A binder at this site on the XisI protein from an Anaerolineae bacterium had to satisfy two kinds of chemistry at once. Leucine, valine, methionine and aromatic side chains offered nonpolar surface to bury, but beside them lay carboxylates and backbone groups, which give up water reluctantly unless offered another polar partner.

Target sequence: MDRLAEIVKREVFWYAGEGLGVELVPLANDQKQVYAIAVVDAPTPKQPPELMIMARVKGDRVIVEADTTDRPLVDALVAAGIPRDKIVLAYAGEPIPEGA

Starting nanobody: QVQLVESGGGLVQPGGSLRLSCAASGFRGGFSSPPYSGWFRQAPGQGLEAVAAIRSSSGSTYYADSVKGRFTISRDNSKNTLYLQMNSLRAEDTAVYYCAALLLTSDPGDKFKDYWGQGTLVTVSS

Predicted starting complex, target first:
Amino acid sequence: MDRLAEIVKREVFWYAGEGLGVELVPLANDQKQVYAIAVVDAPTPKQPPELMIMARVKGDRVIVEADTTDRPLVDALVAAGIPRDKIVLAYAGEPIPEGA
Amino acid sequence: QVQLVESGGGLVQPGGSLRLSCAASGFRGGFSSPPYSGWFRQAPGQGLEAVAAIRSSSGSTYYADSVKGRFTISRDNSKNTLYLQMNSLRAEDTAVYYCAALLLTSDPGDKFKDYWGQGTLVTVSS
Repeated sequence: MDRLAEIVKREVFWYAGEGLGVELVPLANDQKQVYAIAVVDAPTPKQPPELMIMARVKGDRVIVEADTTDRPLVDALVAAGIPRDKIVLAYAGEPIPEGA
Repeated sequence: QVQLVESGGGLVQPGGSLRLSCAASGFRGGFSSPPYSGWFRQAPGQGLEAVAAIRSSSGSTYYADSVKGRFTISRDNSKNTLYLQMNSLRAEDTAVYYCAALLLTSDPGDKFKDYWGQGTLVTVSS
């Protein structure tokens, strides 16, 4: 796993947790460099799971596909040293550059 | 500081209706950002029961079997308010009703916390 993917995985997985009968479950596909947090009922499913956060590494860029939190992942990625112009907020309508 | 404040409880006859409100303050995003928020109730001598809940991104809802078809959870993000519409009330619905949310905090080492309102009493009685 490359260094950018390690940072993104760490920052996404920070959001794992639980409370009020739900789990915030970290999910990873390291080969595709995709990292996410799913909201899942526990112990018994009552609603379909949904993604709270999803981010993907493509080249030297991070594509944030989903973020419904009030602590934006983008701020955490920048604080971790990733330049803002290398982060694309796809969920907010930012275009994905050619060559990403 | 984060606060959740319930209102709208009271005394109502069987078959009647009430609308509970939960106003949120002290955190950004209000009810549009919590991964999970909802209404819980506690009848005298009983434990807490989850009544209805809503997911932030989809608006997907959950209802306890005992209230399906009678209760509706909703939110108004412009007012940072969560609602519970209670119709066709029964004596068995008598309880203290609490709103609660799983919220991200800015405190170091304490990233998600359960926040609870003070409760509002609903009494269904002839």

All structures and effects on binding were computed, so they are presumably reasonable estimates, but none was measured. Residues are numbered sequentially along each chain, without an antibody numbering scheme. Each variant made one substitution in the incumbent, the best binder so far, and was compared with it.

## Variant 1: Y62→S

Y62→S left the binder's predicted potency about the same. In CDR2, tyrosine had rested against target K46 and Q47; serine touched target P45 and hydrogen-bonded to Q47. Binder S60 lost its backbone bond to Q47, suggesting an even exchange. Tyrosine stayed.

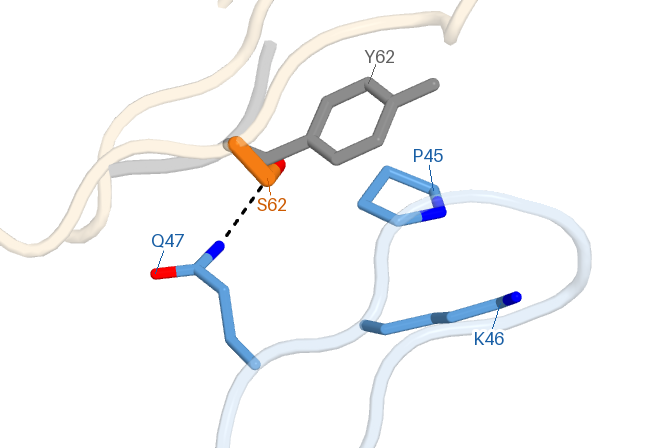
Y62→S beside target P45, K46 and Q47, with the old side chain gray, the new one orange and target residues blue. Only one of the repeated predictions is pictured each time, with dashes for its possible hydrogen bonds; some don't hold up in repeat predictions, and the text doesn't count them.

## Variant 2: Y36→M

With Y36→M, modelled affinity was higher than the incumbent's. The CDR1 tyrosine had contacted target L20 and V22, whereas methionine here met only V22, and binder S60 gained a hydrogen bond to target Q47. A slimmer, flexible chain may have fitted this aliphatic patch more comfortably. This variant became the incumbent.

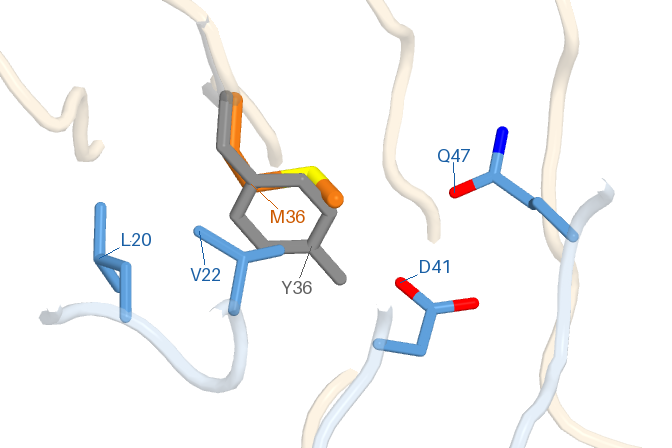
Y36→M with target L20, V22, D41 and Q47.

## Variant 3: L104→F

The L104→F variant bound worse in the prediction. Leucine in CDR3 had lain against target W14, Y15 and R71. Phenylalanine kept the aromatic partners, left R71 and reached target L24, M52, T69 and D70, bonding to the last through its backbone. Binder S60, however, lost its backbone bond to target Q47, so the ring perhaps displaced the binder. Leucine was retained.

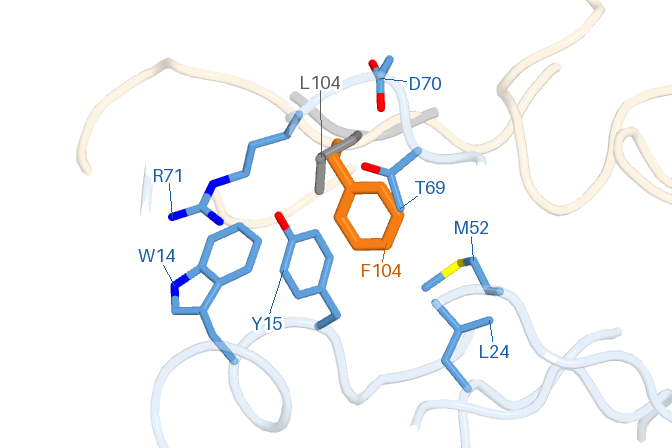
L104→F among target W14, Y15, L24, M52, D70 and R71.

## Variant 4: S106→Y

S106→Y was expected to leave binding as it was. This CDR3 serine had no steady partner, while tyrosine leaned on target R71 and hydrogen-bonded to the backbone of target D70. Such contacts may only have repaid the cost of ordering and desolvating the side chain. The incumbent stood.

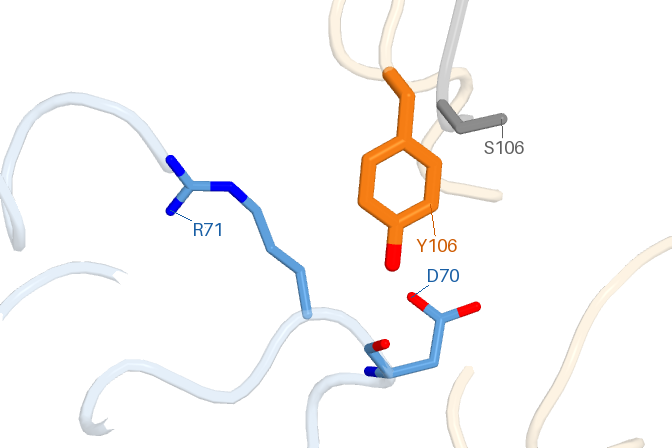
S106→Y near target D70 and R71.

## Variant 5: S58→Y

S58→Y rendered the modelled binder neither more nor less potent. In CDR2, serine's hydrogen bond to target E50 gave way to packing against it. Binder S60 now bonded to E50, and binder S57 touched E50 and bonded to the target's L51 backbone, plausibly compensating. Serine stayed.

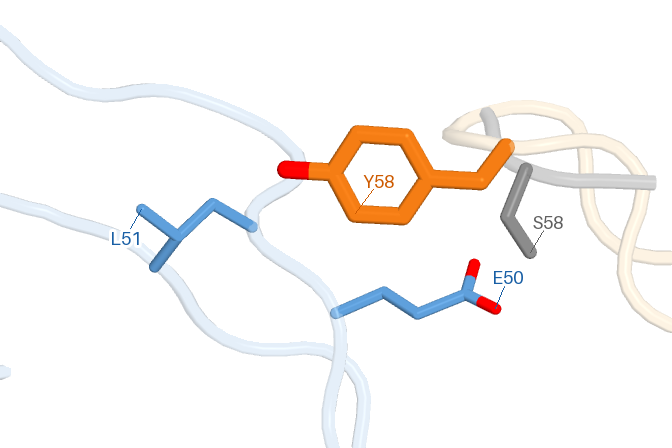
S58→Y beside target E50 and L51.

## Variant 6: R28→G

For R28→G, computed affinity was similar to the incumbent's. Glycine gave up a CDR1 hydrogen bond to the backbone of target D70, while binder S60 gained one to target E50. The arginine's bond was apparently either minor or replaceable. The substitution was not kept.

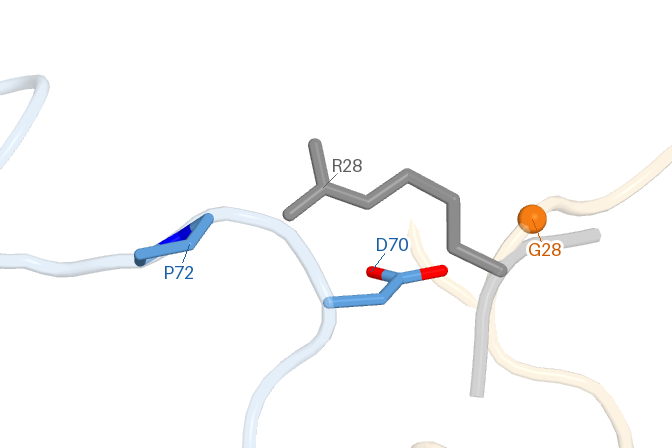
R28→G near target D70 and P72.

## Variant 7: S56→M

The S56→M variant was predicted to bind about as well as the incumbent. The CDR2 serine had only grazed target T68, and methionine found no lasting partner, so little was exchanged. Serine remained.

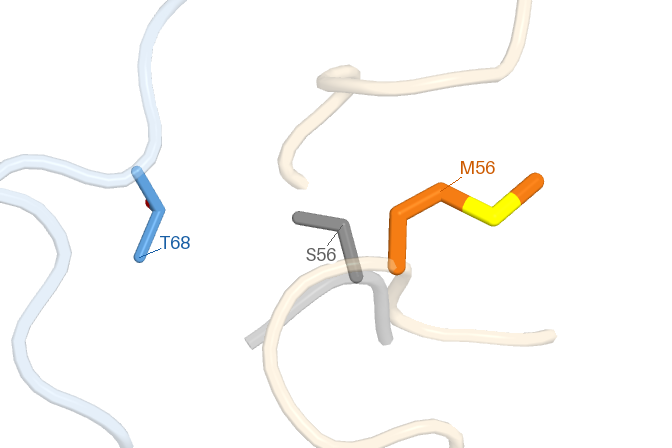
S56→M near target T68.

## Variant 8: S57→R

S57→R was expected to improve binding. Serine in CDR2 had hydrogen-bonded to target E50 and touched T68. Arginine lay along target E50, A66 and T68, bonded to the L51 backbone, and held E50 through its own backbone. Binder S58 added a backbone bond to E50, although S60 lost a bond to target Q47. Arginine's long stem and polar tip probably suited this mixed surface, and the variant became the incumbent.

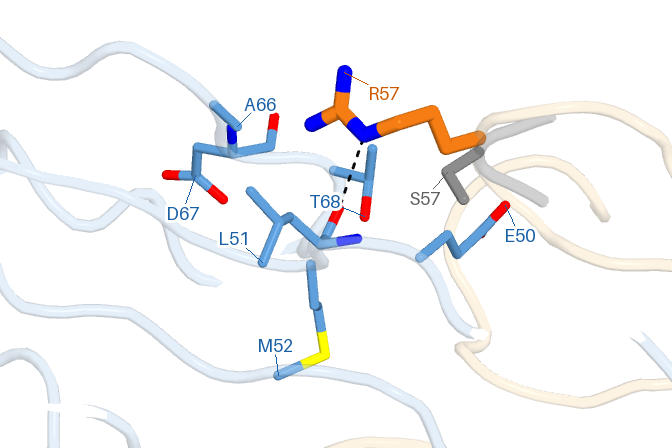
S57→R with target E50, L51, A66 and T68.

## Variant 9: M36→W

M36→W rendered the binder far less potent in the prediction. The incumbent's methionine touched both target L20 and V22, but the tryptophan variant could not be placed reliably, leaving its contacts unknown. The order of methionine, then tyrosine, then tryptophan suggested limited room for rigid bulk. Methionine was kept.

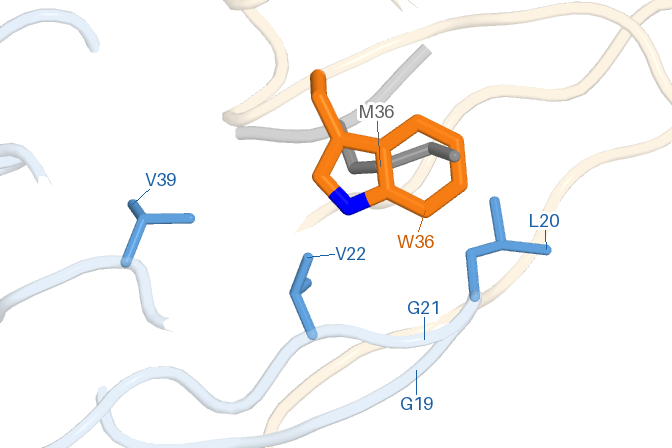
M36→W, overlaid on the earlier design's pose, with target G19, L20, G21, V22 and V39.

## Variant 10: L102→P

With L102→P, predicted affinity fell below the incumbent's. Leucine in CDR3 had covered target E18, G19 and L20; proline no longer reached E18. Binder P35, A100 and S60 also lost contacts with target M52, L20 and Q47, respectively. Proline's constrained backbone may have distorted the loop, and it was set aside.

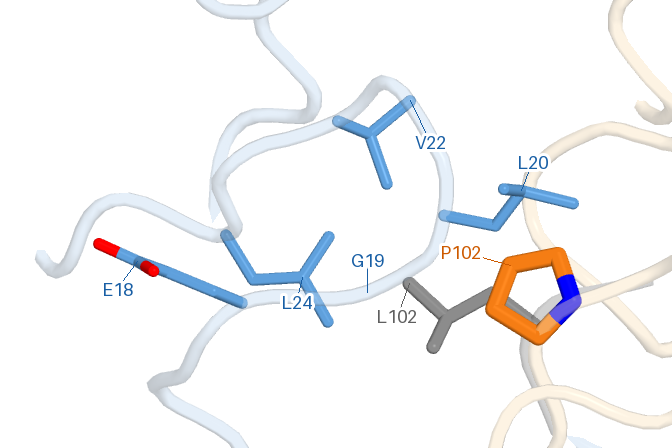
L102→P beside target E18, G19 and L20.

## Variant 11: L102→F

The L102→F variant also bound worse, as modelled. Phenylalanine kept leucine's partners and added target V22 and L24, while binder R57 parted from target A66. The contacts alone did not explain the decline, though both substitutions here pointed to a preference for leucine's shape. Leucine stayed.

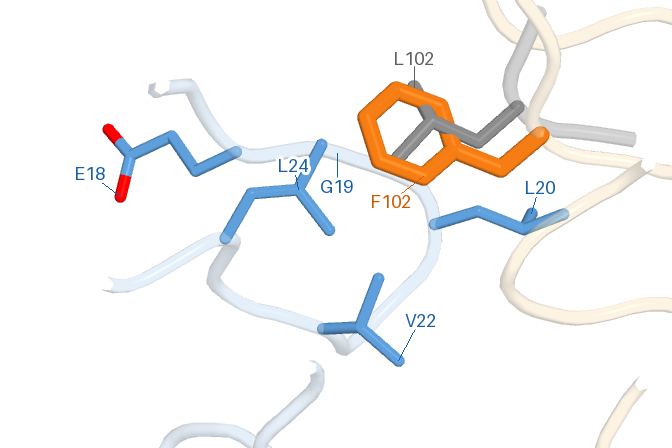
L102→F among target E18, G19, L20, V22 and L24.

## Variant 12: A101→F

A101→F was expected to weaken binding greatly. Both side chains at this CDR3 position merely brushed target L20. Yet binder M36 lost L20, and binder R57 lost its backbone bond to target E50 and its contact with A66. The harm seemed indirect, perhaps from crowding within the nanobody. Alanine remained.

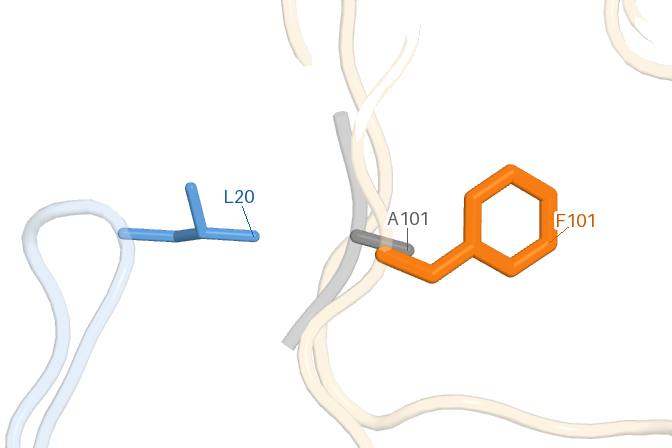
A101→F near target L20.

## Variant 13: F27→S

F27→S made no clear difference to predicted potency. The CDR1 ring had scarcely reached target D70, and serine made no steady contact. Binder S33 gained contact with target T69 and a bond to D70, possibly offsetting losses in CDR2, where R57 left target A66 and both R57 and S58 lost backbone bonds to target E50. The incumbent stood.

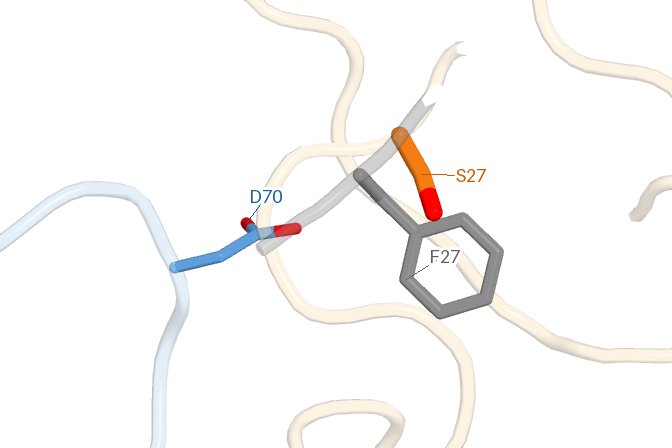
F27→S near target D70.

## Variant 14: P35→V

For P35→V, computed affinity was far lower than the incumbent's. Proline in CDR1 had nestled among target L24, V39 and M52; valine retained only V39. Binder R57 and S60 lost backbone bonds to target E50 and Q47, and R57 left target A66. The ring probably both filled the patch and shaped the loop, and it was kept.

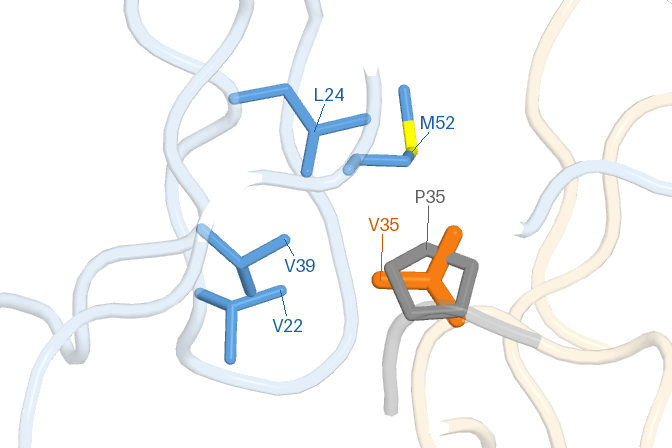
P35→V among target V22, L24, V39 and M52.

## Variant 15: A100→L

The A100→L variant was predicted to bind much worse. Either CDR3 side chain touched target L20, but with leucine, binder F40 lost L20 and binder P35 lost target L24 and M52, although binder F112 reached target G19. The extra bulk may have wedged the surfaces apart. Alanine was retained.

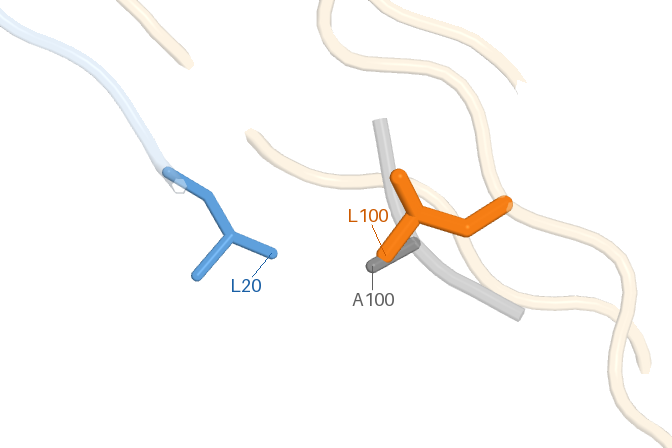
A100→L beside target L20.

## Variant 16: S33→R

S33→R was expected to leave binding unchanged. Serine in CDR1 had skimmed target T68, T69 and D70, whereas arginine hydrogen-bonded to the T69 backbone. Competition from water may have made that bond worth little. Serine stayed.

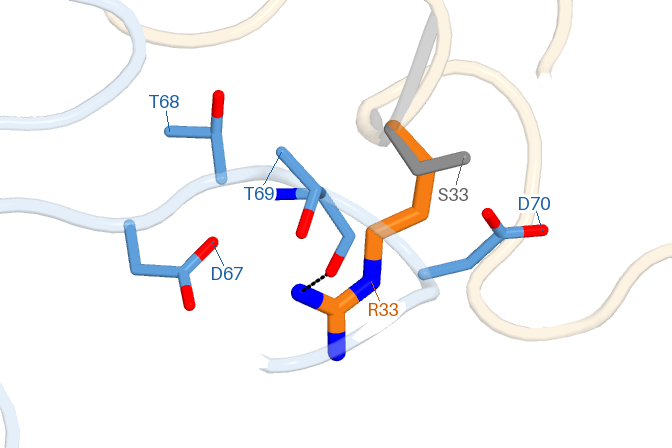
S33→R near target D67, T68, T69 and D70.

## Variant 17: F112→W

F112→W rendered the modelled binder far more potent. Phenylalanine in CDR3 had contacted target Y15, L24 and M52. Tryptophan preserved the packing against L24 and M52 and hydrogen-bonded to the Y15 backbone. Its indole likely met both needs, covering nonpolar surface while offering an NH to a carbonyl. This variant became the incumbent.

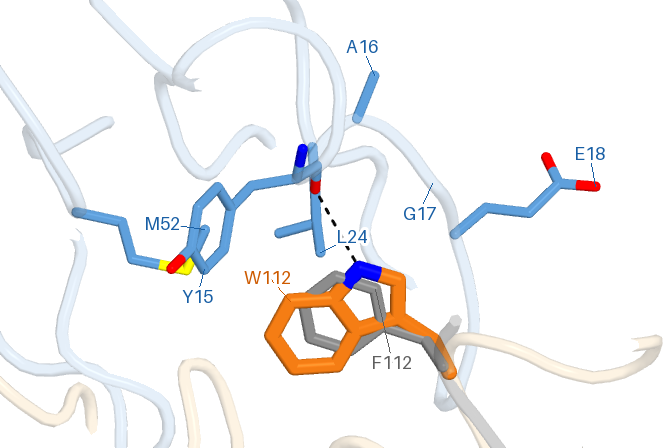
F112→W with target Y15, A16, G17, E18, L24 and M52.

## The resulting design and the site's preferences

The best design overall carried Y36→M, S57→R and F112→W. It was predicted to bind far better than the start, with a confidently modelled interface.

Final sequence: QVQLVESGGGLVQPGGSLRLSCAASGFRGGFSSPPMSGWFRQAPGQGLEAVAAIRSRSGSTYYADSVKGRFTISRDNSKNTLYLQMNSLRAEDTAVYYCAALLLTSDPGDKWKDYWGQGTLVTVSS

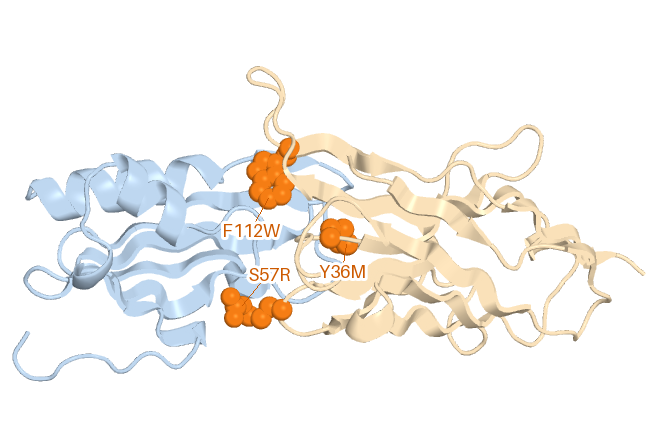
The final complex, with the target pale blue, the binder pale orange and side chains differing from the start as orange spheres.

The predictions favored a closely fitted nonpolar center over target L20, V22, L24, V39 and M52. On the binder, this meant proline at 35, flexible methionine at 36, small alanines at 100 and 101, and leucine at 102, with framework F40 and W116 also meeting target L20. Nearby, binder L104 suited target W14 and Y15.

Larger side chains were favored at two binder positions where they combined packing with a hydrogen bond to the target's backbone: tryptophan at 112 and arginine at 57. That combination was no guarantee, as tyrosine at 106 showed. The polar flank rested on CDR2, where residues 56 to 58 bonded to target E50 and R55, which was never varied, formed a salt bridge with target D41.

The substitutions tried at binder positions 27, 28, 33, 56, 58, 62 and 106 made little predicted difference. The predictions argued against aromatic rings at 36, 101, 102 and 104, added bulk at 100, proline at 102 and the loss of proline at 35, even when the replacement touched more of the target.